User: The target is a TNase-like domain-containing protein from Acidilobus: MKKDREDSPEPPRGVIEVEGLAMNGLLKSFSVEDCGKPKGYQRIVAETIDGRVIKTGCLEPDAARREVMVMNLYLRQWSKFIVRQDSGR

The starting design is a 91-residue minibinder: MSRKERVKEDQLEFLKEFLIELVELGVPTSKKEEQVVKDGLELVKKGRKMSAEELMKALEESIEKLSKQKNFMARIVKMRFEFVLNMLKNA

This is the structural model for those sequences.
């Protein structure tokens, strides 16, 4: 039994951090950039509201795509819901 | 029903649907992680018919179980469940 399939020894760097920041409304924006190697791997680049830039580790293409969808849920749908309640909109 | 009561009910329904979408977007890389996603989906779908109190209890129990696992998906689902639990407690 290969150990790396069952329990990855290291989670992708920074993913938990950027999701936590997005959940708390502390991200201004994010983008995706190619890692270059391995081919097709991408990472999330997030900018905080106070101007810091956080880059995740490289993600497999499918994992990167799904993480983008999760980040969009946090920033576009959830943030609109929170702001709407606070402003009455 | 009052405006405040309608807002709390709308927030609960939003959180239930938000939770389902978050679990469906999980990307497991192992059999253990696949089981984490499957168990999470079963909980959140059953949660559609739960009261806020029942959902909070179910999330607390799930978070405790997830805390005993070390794989990445368990950490992510735990974090997403904790976020929703906190929103329910402060609603």
């Amino acid at each position: 039994m290969k150990k790396d399939r069952e329990d990855s020894p290291e989670p992708p760097r920074g993913v938990i951090e950027v999701e936590g920041l997005a959940m708390n409304g502390l991200l201004k924006s994010f983008s995706v950039e190619d890692c270059g190697k391995p081919k097709g791997y991408q990472r999330i680049v997030a900018e905080t509201i106070d101007g810091r830039v956080i880059k995740t580790g490289c993600l497999e293409p499918d994992a990167a795509r799904r993480e983008v969808m999760v980040m969009n849920l946090y920033l576009r749908q959830w943030s609109k819901f929170i702001v709407r309640q606070d402003s009455g909109r | 029903m009052s405006r405040k009561e309608r807002v709390k009910e709308d927030q609960l329904e939003f959180l239930k649907e938000f939770l389902i979408e978050l679990v469906e977007l999980g990307v497991p890389t192992s059999k253990k992680e696949e089981q984490v996603v499957k168990d999470g989906l079963e909980l959140v779908k059953k949660g559609r018919k739960m009261s806020a109190e029942e959902l909070m209890k179910a999330l607390e129990e799930s978070i405790e179980k997830l805390s005993k696992q070390k794989n990445f998906m368990a950490r992510i689902v735990k974090m997403r469940f904790e976020f929703v639990l906190n929103m329910l407690k402060n609603a």

Where do they meet?

Advisor: Binder helix 1 rests F14 on target F81 and F18 on target Y74. Binder helix 4 covers a patch including target P11, I16 and M23, and its R80 forms a salt bridge with target E19. All structures and binding changes here are computed predictions, not measurements.

User: What's the verdict on the binder substitution T29D?

Advisor: Unfavourable, with weaker predicted binding. This loop threonine only grazes target R5, yet the aspartate variant cannot be placed reliably. That faint contact doesn't explain the loss.

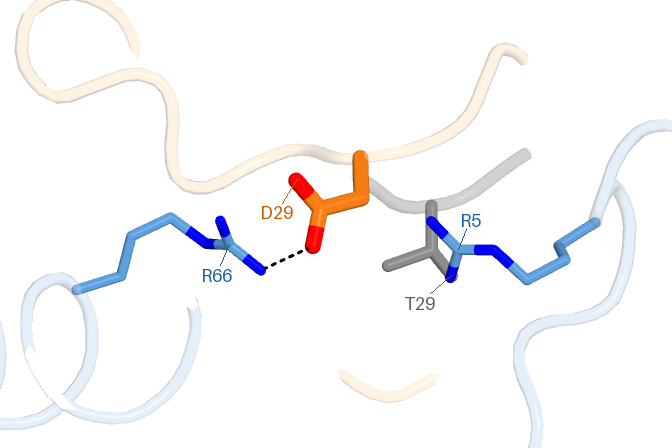
T29D near target R5 and R66, with the old side chain gray, the new orange and target residues blue. Throughout, dashed lines are the polar contacts of just the one model drawn; only those that persist from model to model count as bonds in the text.

User: Report the expected outcome of E24N relative to the running best.

Advisor: Likely comparable. In helix 1, a glancing contact with target R66 becomes a backbone hydrogen bond, without evident benefit. E24 stays.

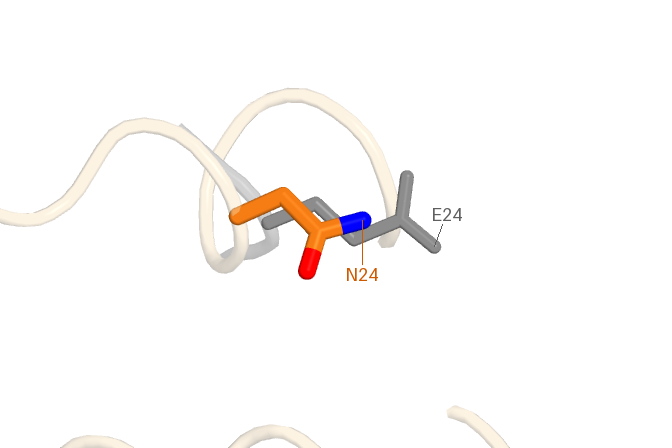
E24N, with no target residue close enough to draw.

User: How does E21P alter the interaction?

Advisor: The predicted interaction is diminished. Binder E21 brushes target L73, and proline leaves no dependable binding mode. Lacking a backbone amide hydrogen, proline probably disrupts helix 1.

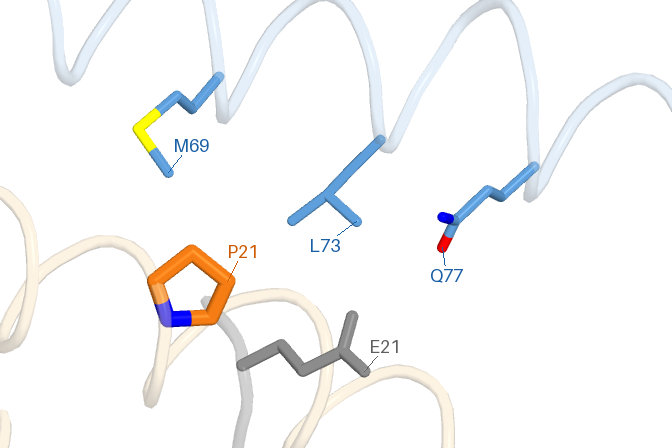
E21P laid onto the earlier pose, with target M69, L73 and Q77.

User: Does V7Q weaken the interaction?

Advisor: No, it is predicted to be essentially unaffected. The helix 1 valine scarcely reaches target Q85 and glutamine finds no lasting partner, suggesting a peripheral position. V7 stays.

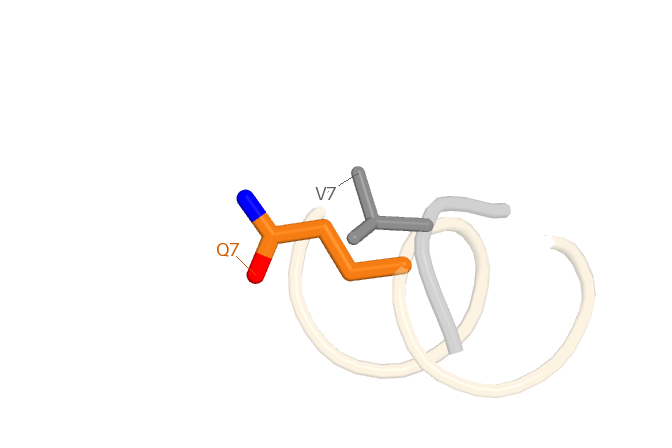
V7Q, with the old binder laid onto the new pose and no target residue nearby.

User: Does L25N give the target a stronger partner?

Advisor: No, an equivalent one in the prediction, so it isn't kept. This helix 1 position moves from grazing target R66 to resting against target M69, while helix 4 loses some packing as the pose shifts.

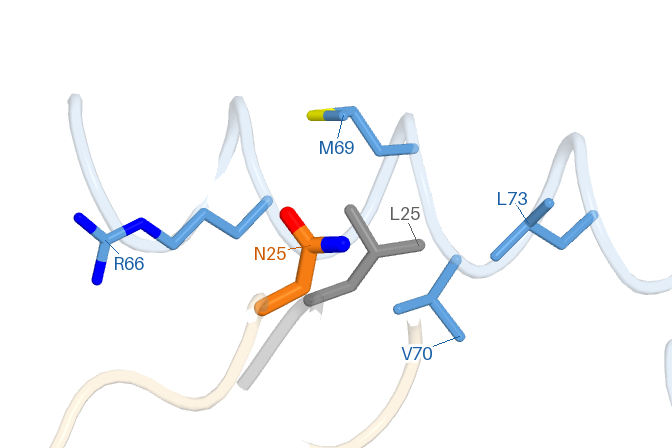
L25N with target R66, M69, V70 and L73.

User: Would E24D+K32N+I76F make binding worse or better?

Advisor: Worse, as modelled, with no reliable pose. Binder I76 lies against target I16, whereas E24 and K32 make little or no contact. The larger ring may crowd helix 4's interface, but this trial doesn't isolate it.

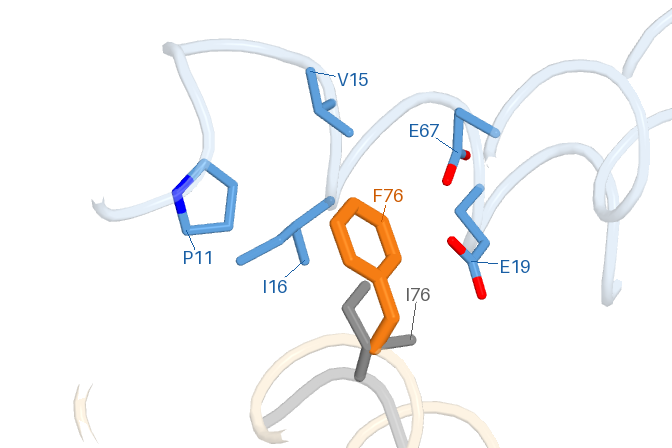
I76F with target P11, V15, I16, E19 and E67.

User: What's the verdict on F72H?

Advisor: Favourable: predicted binding improves, making this the running best. Phenylalanine in helix 4 covers target P11, P12, V15 and I16, while histidine lightly touches the more polar S8, E19 and E67. The binder shifts, losing its R80 salt bridge, but its D10 and E17 now pair with target R84 and K80, and its F14 meets R84. The benefit may therefore come through helix 1.

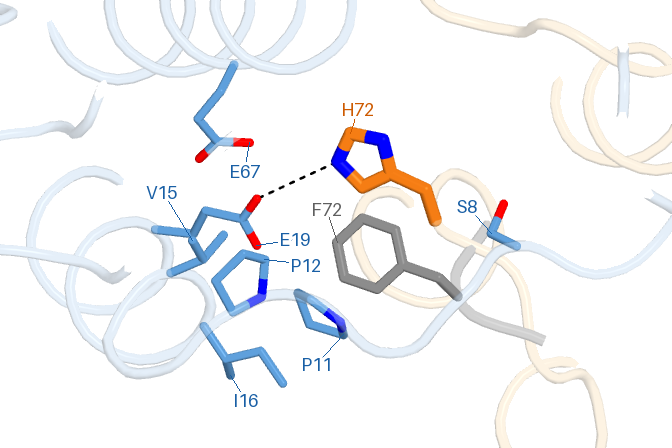
F72H with target S8, P11, P12, V15, I16, E19 and E67.

User: Report the expected outcome of A91I.

Advisor: Likely impaired. Neither side chain at the binder's C-terminus holds a target contact. The pose shifts and the new D10 and E17 salt bridges disappear, though the contacts don't reveal why.

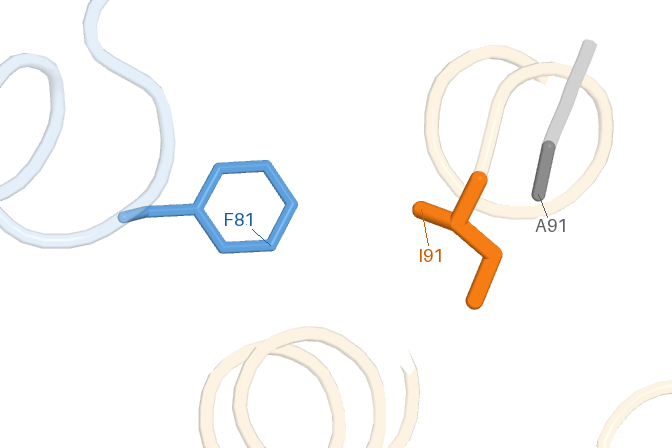
A91I near target F81, with the old binder laid onto the new pose.

User: How does F18Y+S30D+R75L alter the interaction?

Advisor: The modelled interaction is diminished. Binder Y18 hydrogen-bonds to the backbone of target L73, and loop residue D30 to target S8. However, leucine cannot keep binder R75's salt bridge to target E19, and the bridges to target K80 and R84 also go. These losses plausibly outweigh the new bonds.

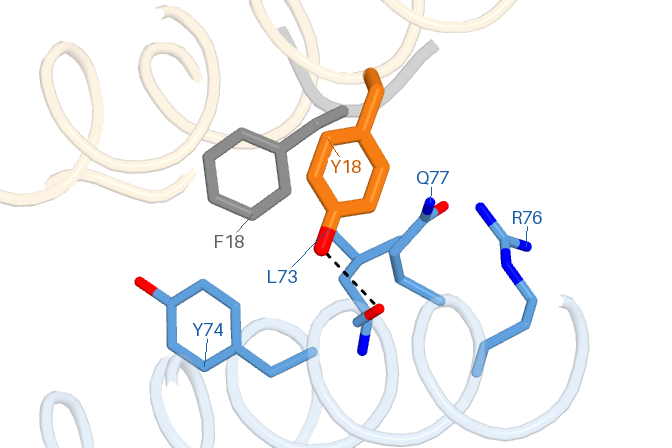
F18Y with target L73, Y74, R76 and Q77.

User: Does F14D weaken the interaction?

Advisor: Yes, it is predicted to. The helix 1 ring lies against target K80 and R84. Aspartate pairs with K80, but binder D10 and E17 lose their bridges. A broad nonpolar face seems to suit those long target side chains better than another charge.

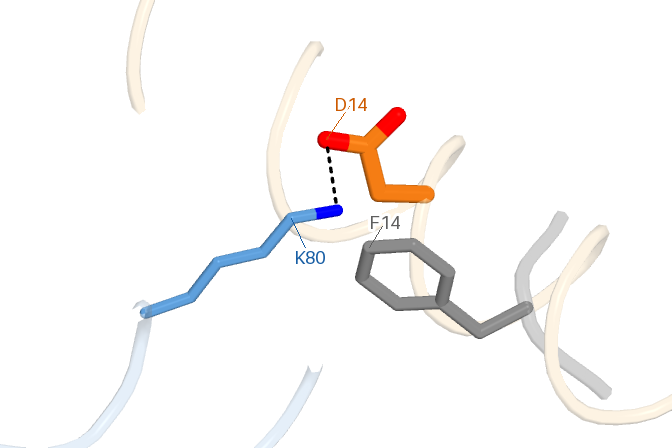
F14D beside target K80, with the old binder laid onto the new pose.

User: Does F14Y+E21D give the target a stronger partner?

Advisor: No, a weaker one by prediction. Binder Y14 hydrogen-bonds to target Q77, but D21 loses glutamate's salt bridge to target R76 and most of its contact with L73. Aspartate may be too short, although either substitution could be responsible.

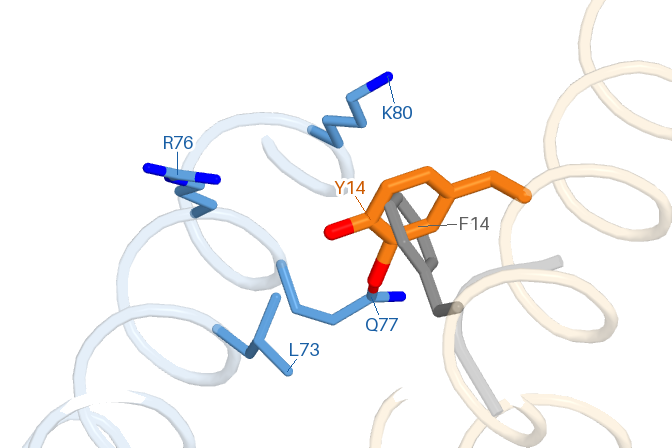
F14Y with target L73, R76, Q77 and K80, the old binder laid onto the new pose.

User: Would L22V+S30Y+K32Y make binding worse or better?

Advisor: Far worse, as computed. Binder L22 loses its packing against target L73, and K32 its salt bridge to target D7. The new Y30 lies along target P9, E10 and P11 in a different pose, which apparently doesn't compensate.

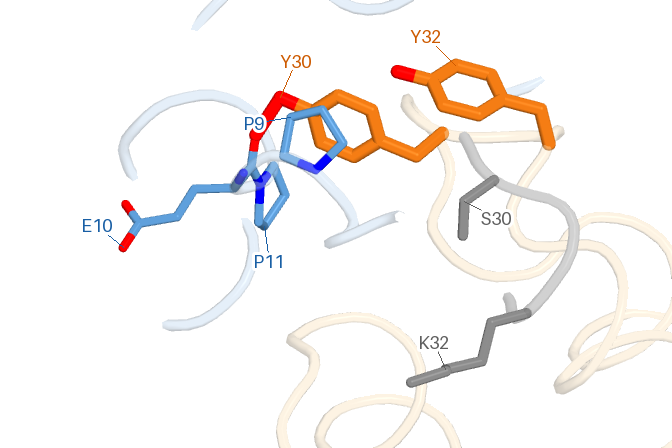
S30Y+K32Y with target P9, E10 and P11, the old binder laid onto the new pose.

User: What's the verdict on L25N+M79K?

Advisor: Favourable: predicted binding improves, and both enter the running best. Binder N25 still meets target M69, while K79 keeps target M23 but leaves E19, forming no salt bridge. L25N's earlier neutrality points tentatively to M79K, though the contacts don't explain the gain.

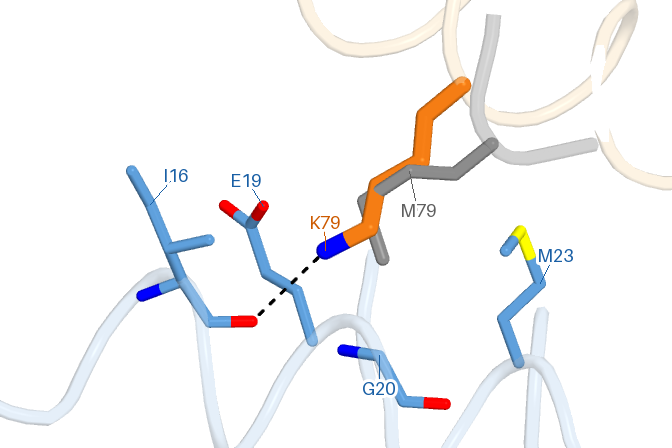
M79K with target I16, E19, G20 and M23.

User: Report the expected outcome of V7E+T29S+H72F.

Advisor: Likely severely impaired. Binder position 7 stays out of contact, and S29 loses threonine's hydrogen bond to target R66. Phenylalanine cannot make binder H72's hydrogen bond to target E67 and returns to target P11. Undoing the helpful F72H is a plausible cause, though not isolated here.

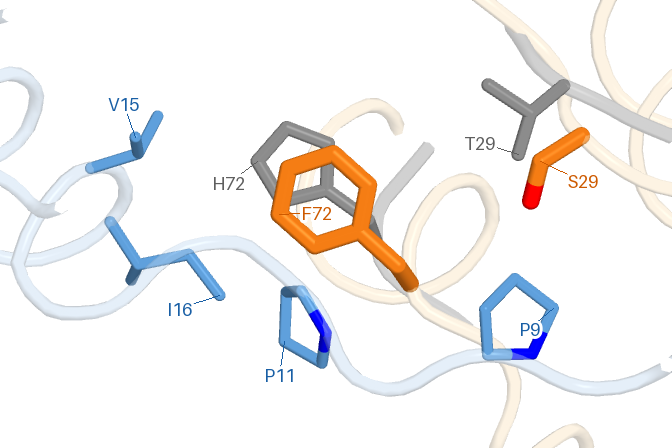
T29S+H72F with target P9, P11, V15 and I16, the old binder laid onto the new pose.

User: How does F14D alter the interaction in this running best?

Advisor: The predicted interaction is greatly diminished. Binder F14 now nestles among target Q77, K80, F81 and R84, and aspartate leaves no credible pose. Both F14D trials suggest that this surface needs the ring's bulk.

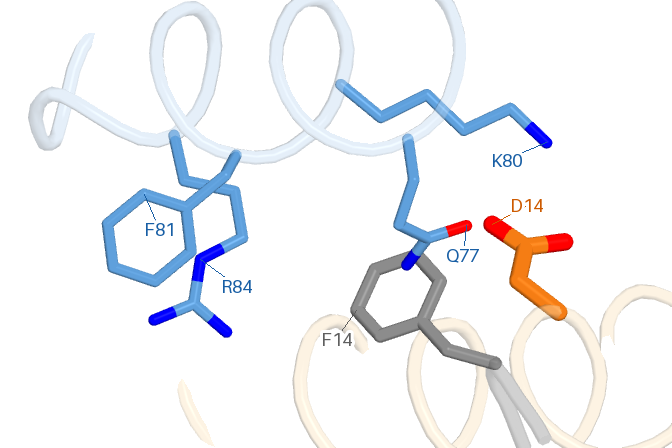
F14D with target Q77, K80, F81 and R84.

User: Does E33A weaken the interaction?

Advisor: Yes, sharply, in the prediction. Alanine removes a salt bridge from binder helix 2 to target R66, and the binder's placement becomes uncertain. A negative charge near that arginine may help position it.

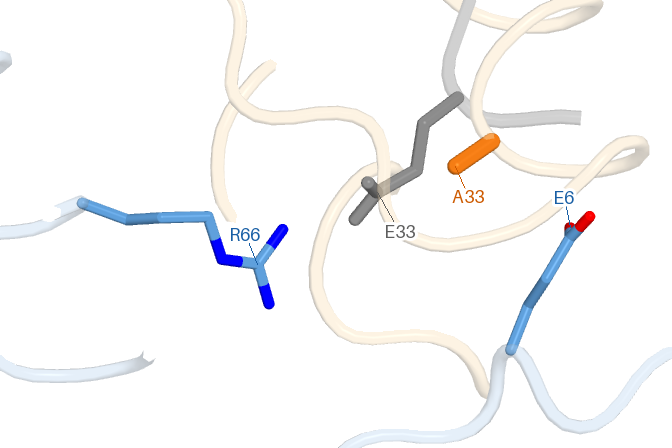
E33A laid onto the earlier pose, with target E6 and R66.

User: Does D10Q+E21R+N71H give the target a stronger partner?

Advisor: No, a weaker one is expected. Binder Q10 loses the bridge to target R84, and R21 puts a positive charge beside target R76, where glutamate attracts it. Loop position 71 makes only faint contact either way, so the charge changes are the likelier causes.

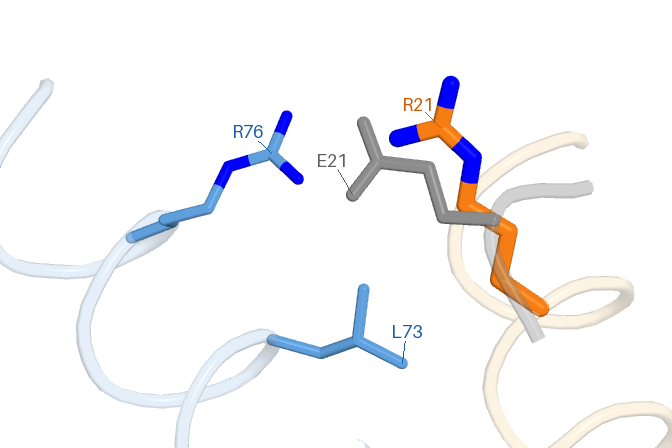
E21R with target L73 and R76.

User: Would T29S+K79Q+N90A make binding worse or better?

Advisor: Better, as modelled, and all three are kept. Binder Q79 stays against target M23 and hydrogen-bonds to target E19 and Y74, as suits an amide that both donates and accepts. Binder S29 still rests on target R66, and position 90 remains out of contact. Binder K32 gains a bridge to target D7 while E33 loses its own, so that E33 bridge isn't indispensable. Q79 may drive the gain, but isn't tested alone.

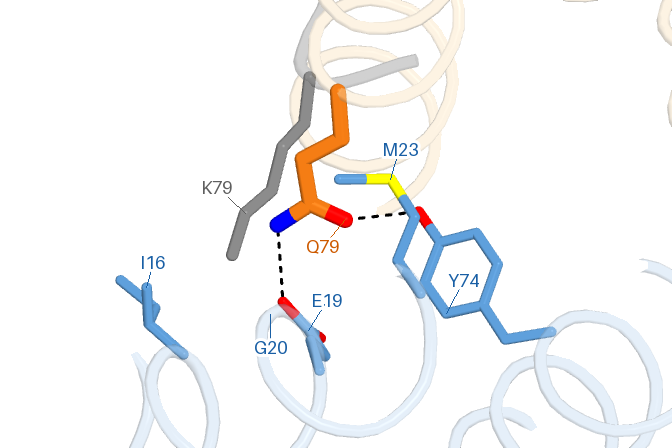
K79Q with target I16, E19, G20, M23 and Y74.

User: Which design is best overall?

Advisor: The one carrying L25N+T29S+F72H+M79Q+N90A, predicted to bind far better than the start, with a confidently modelled interface: MSRKERVKEDQLEFLKEFLIELVENGVPSSKKEEQVVKDGLELVKKGRKMSAEELMKALEESIEKLSKQKNHMARIVKQRFEFVLNMLKAA

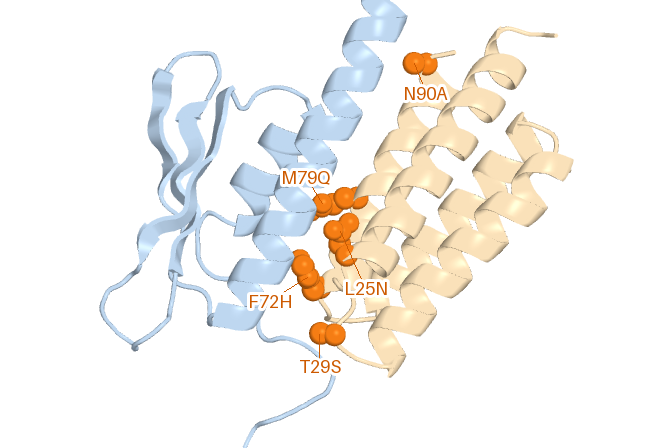
The final complex, target pale blue and binder pale orange, with side chains that differ from the start as orange spheres.

User: What does this target want from a binder?

Advisor: The predictions favour nonpolar packing flanked by matched charges. On binder helix 1, aromatic F14 covers target F81 and R84, while F18 and L22 gather around target L73. Acidic D10, E17 and E21 pair with target R84, K80 and R76, respectively.

On helix 4, they favour polar groups around target E19 and E67: binder H72 and Q79 for hydrogen bonds, and R75 for salt bridges. Hydrophobic I76, F83 and M87 cover target V70, M23 and F81. Between these helices, binder V27 and S29 rest on target R66, and basic K32 meets target D7.

The predictions argue against aspartate at binder positions 14 or 29, proline at 21, alanine at 33 and isoleucine at 91. Less certainly, since these come from combined trials, they also discourage shortening E21, reversing its charge or removing the charge of R75.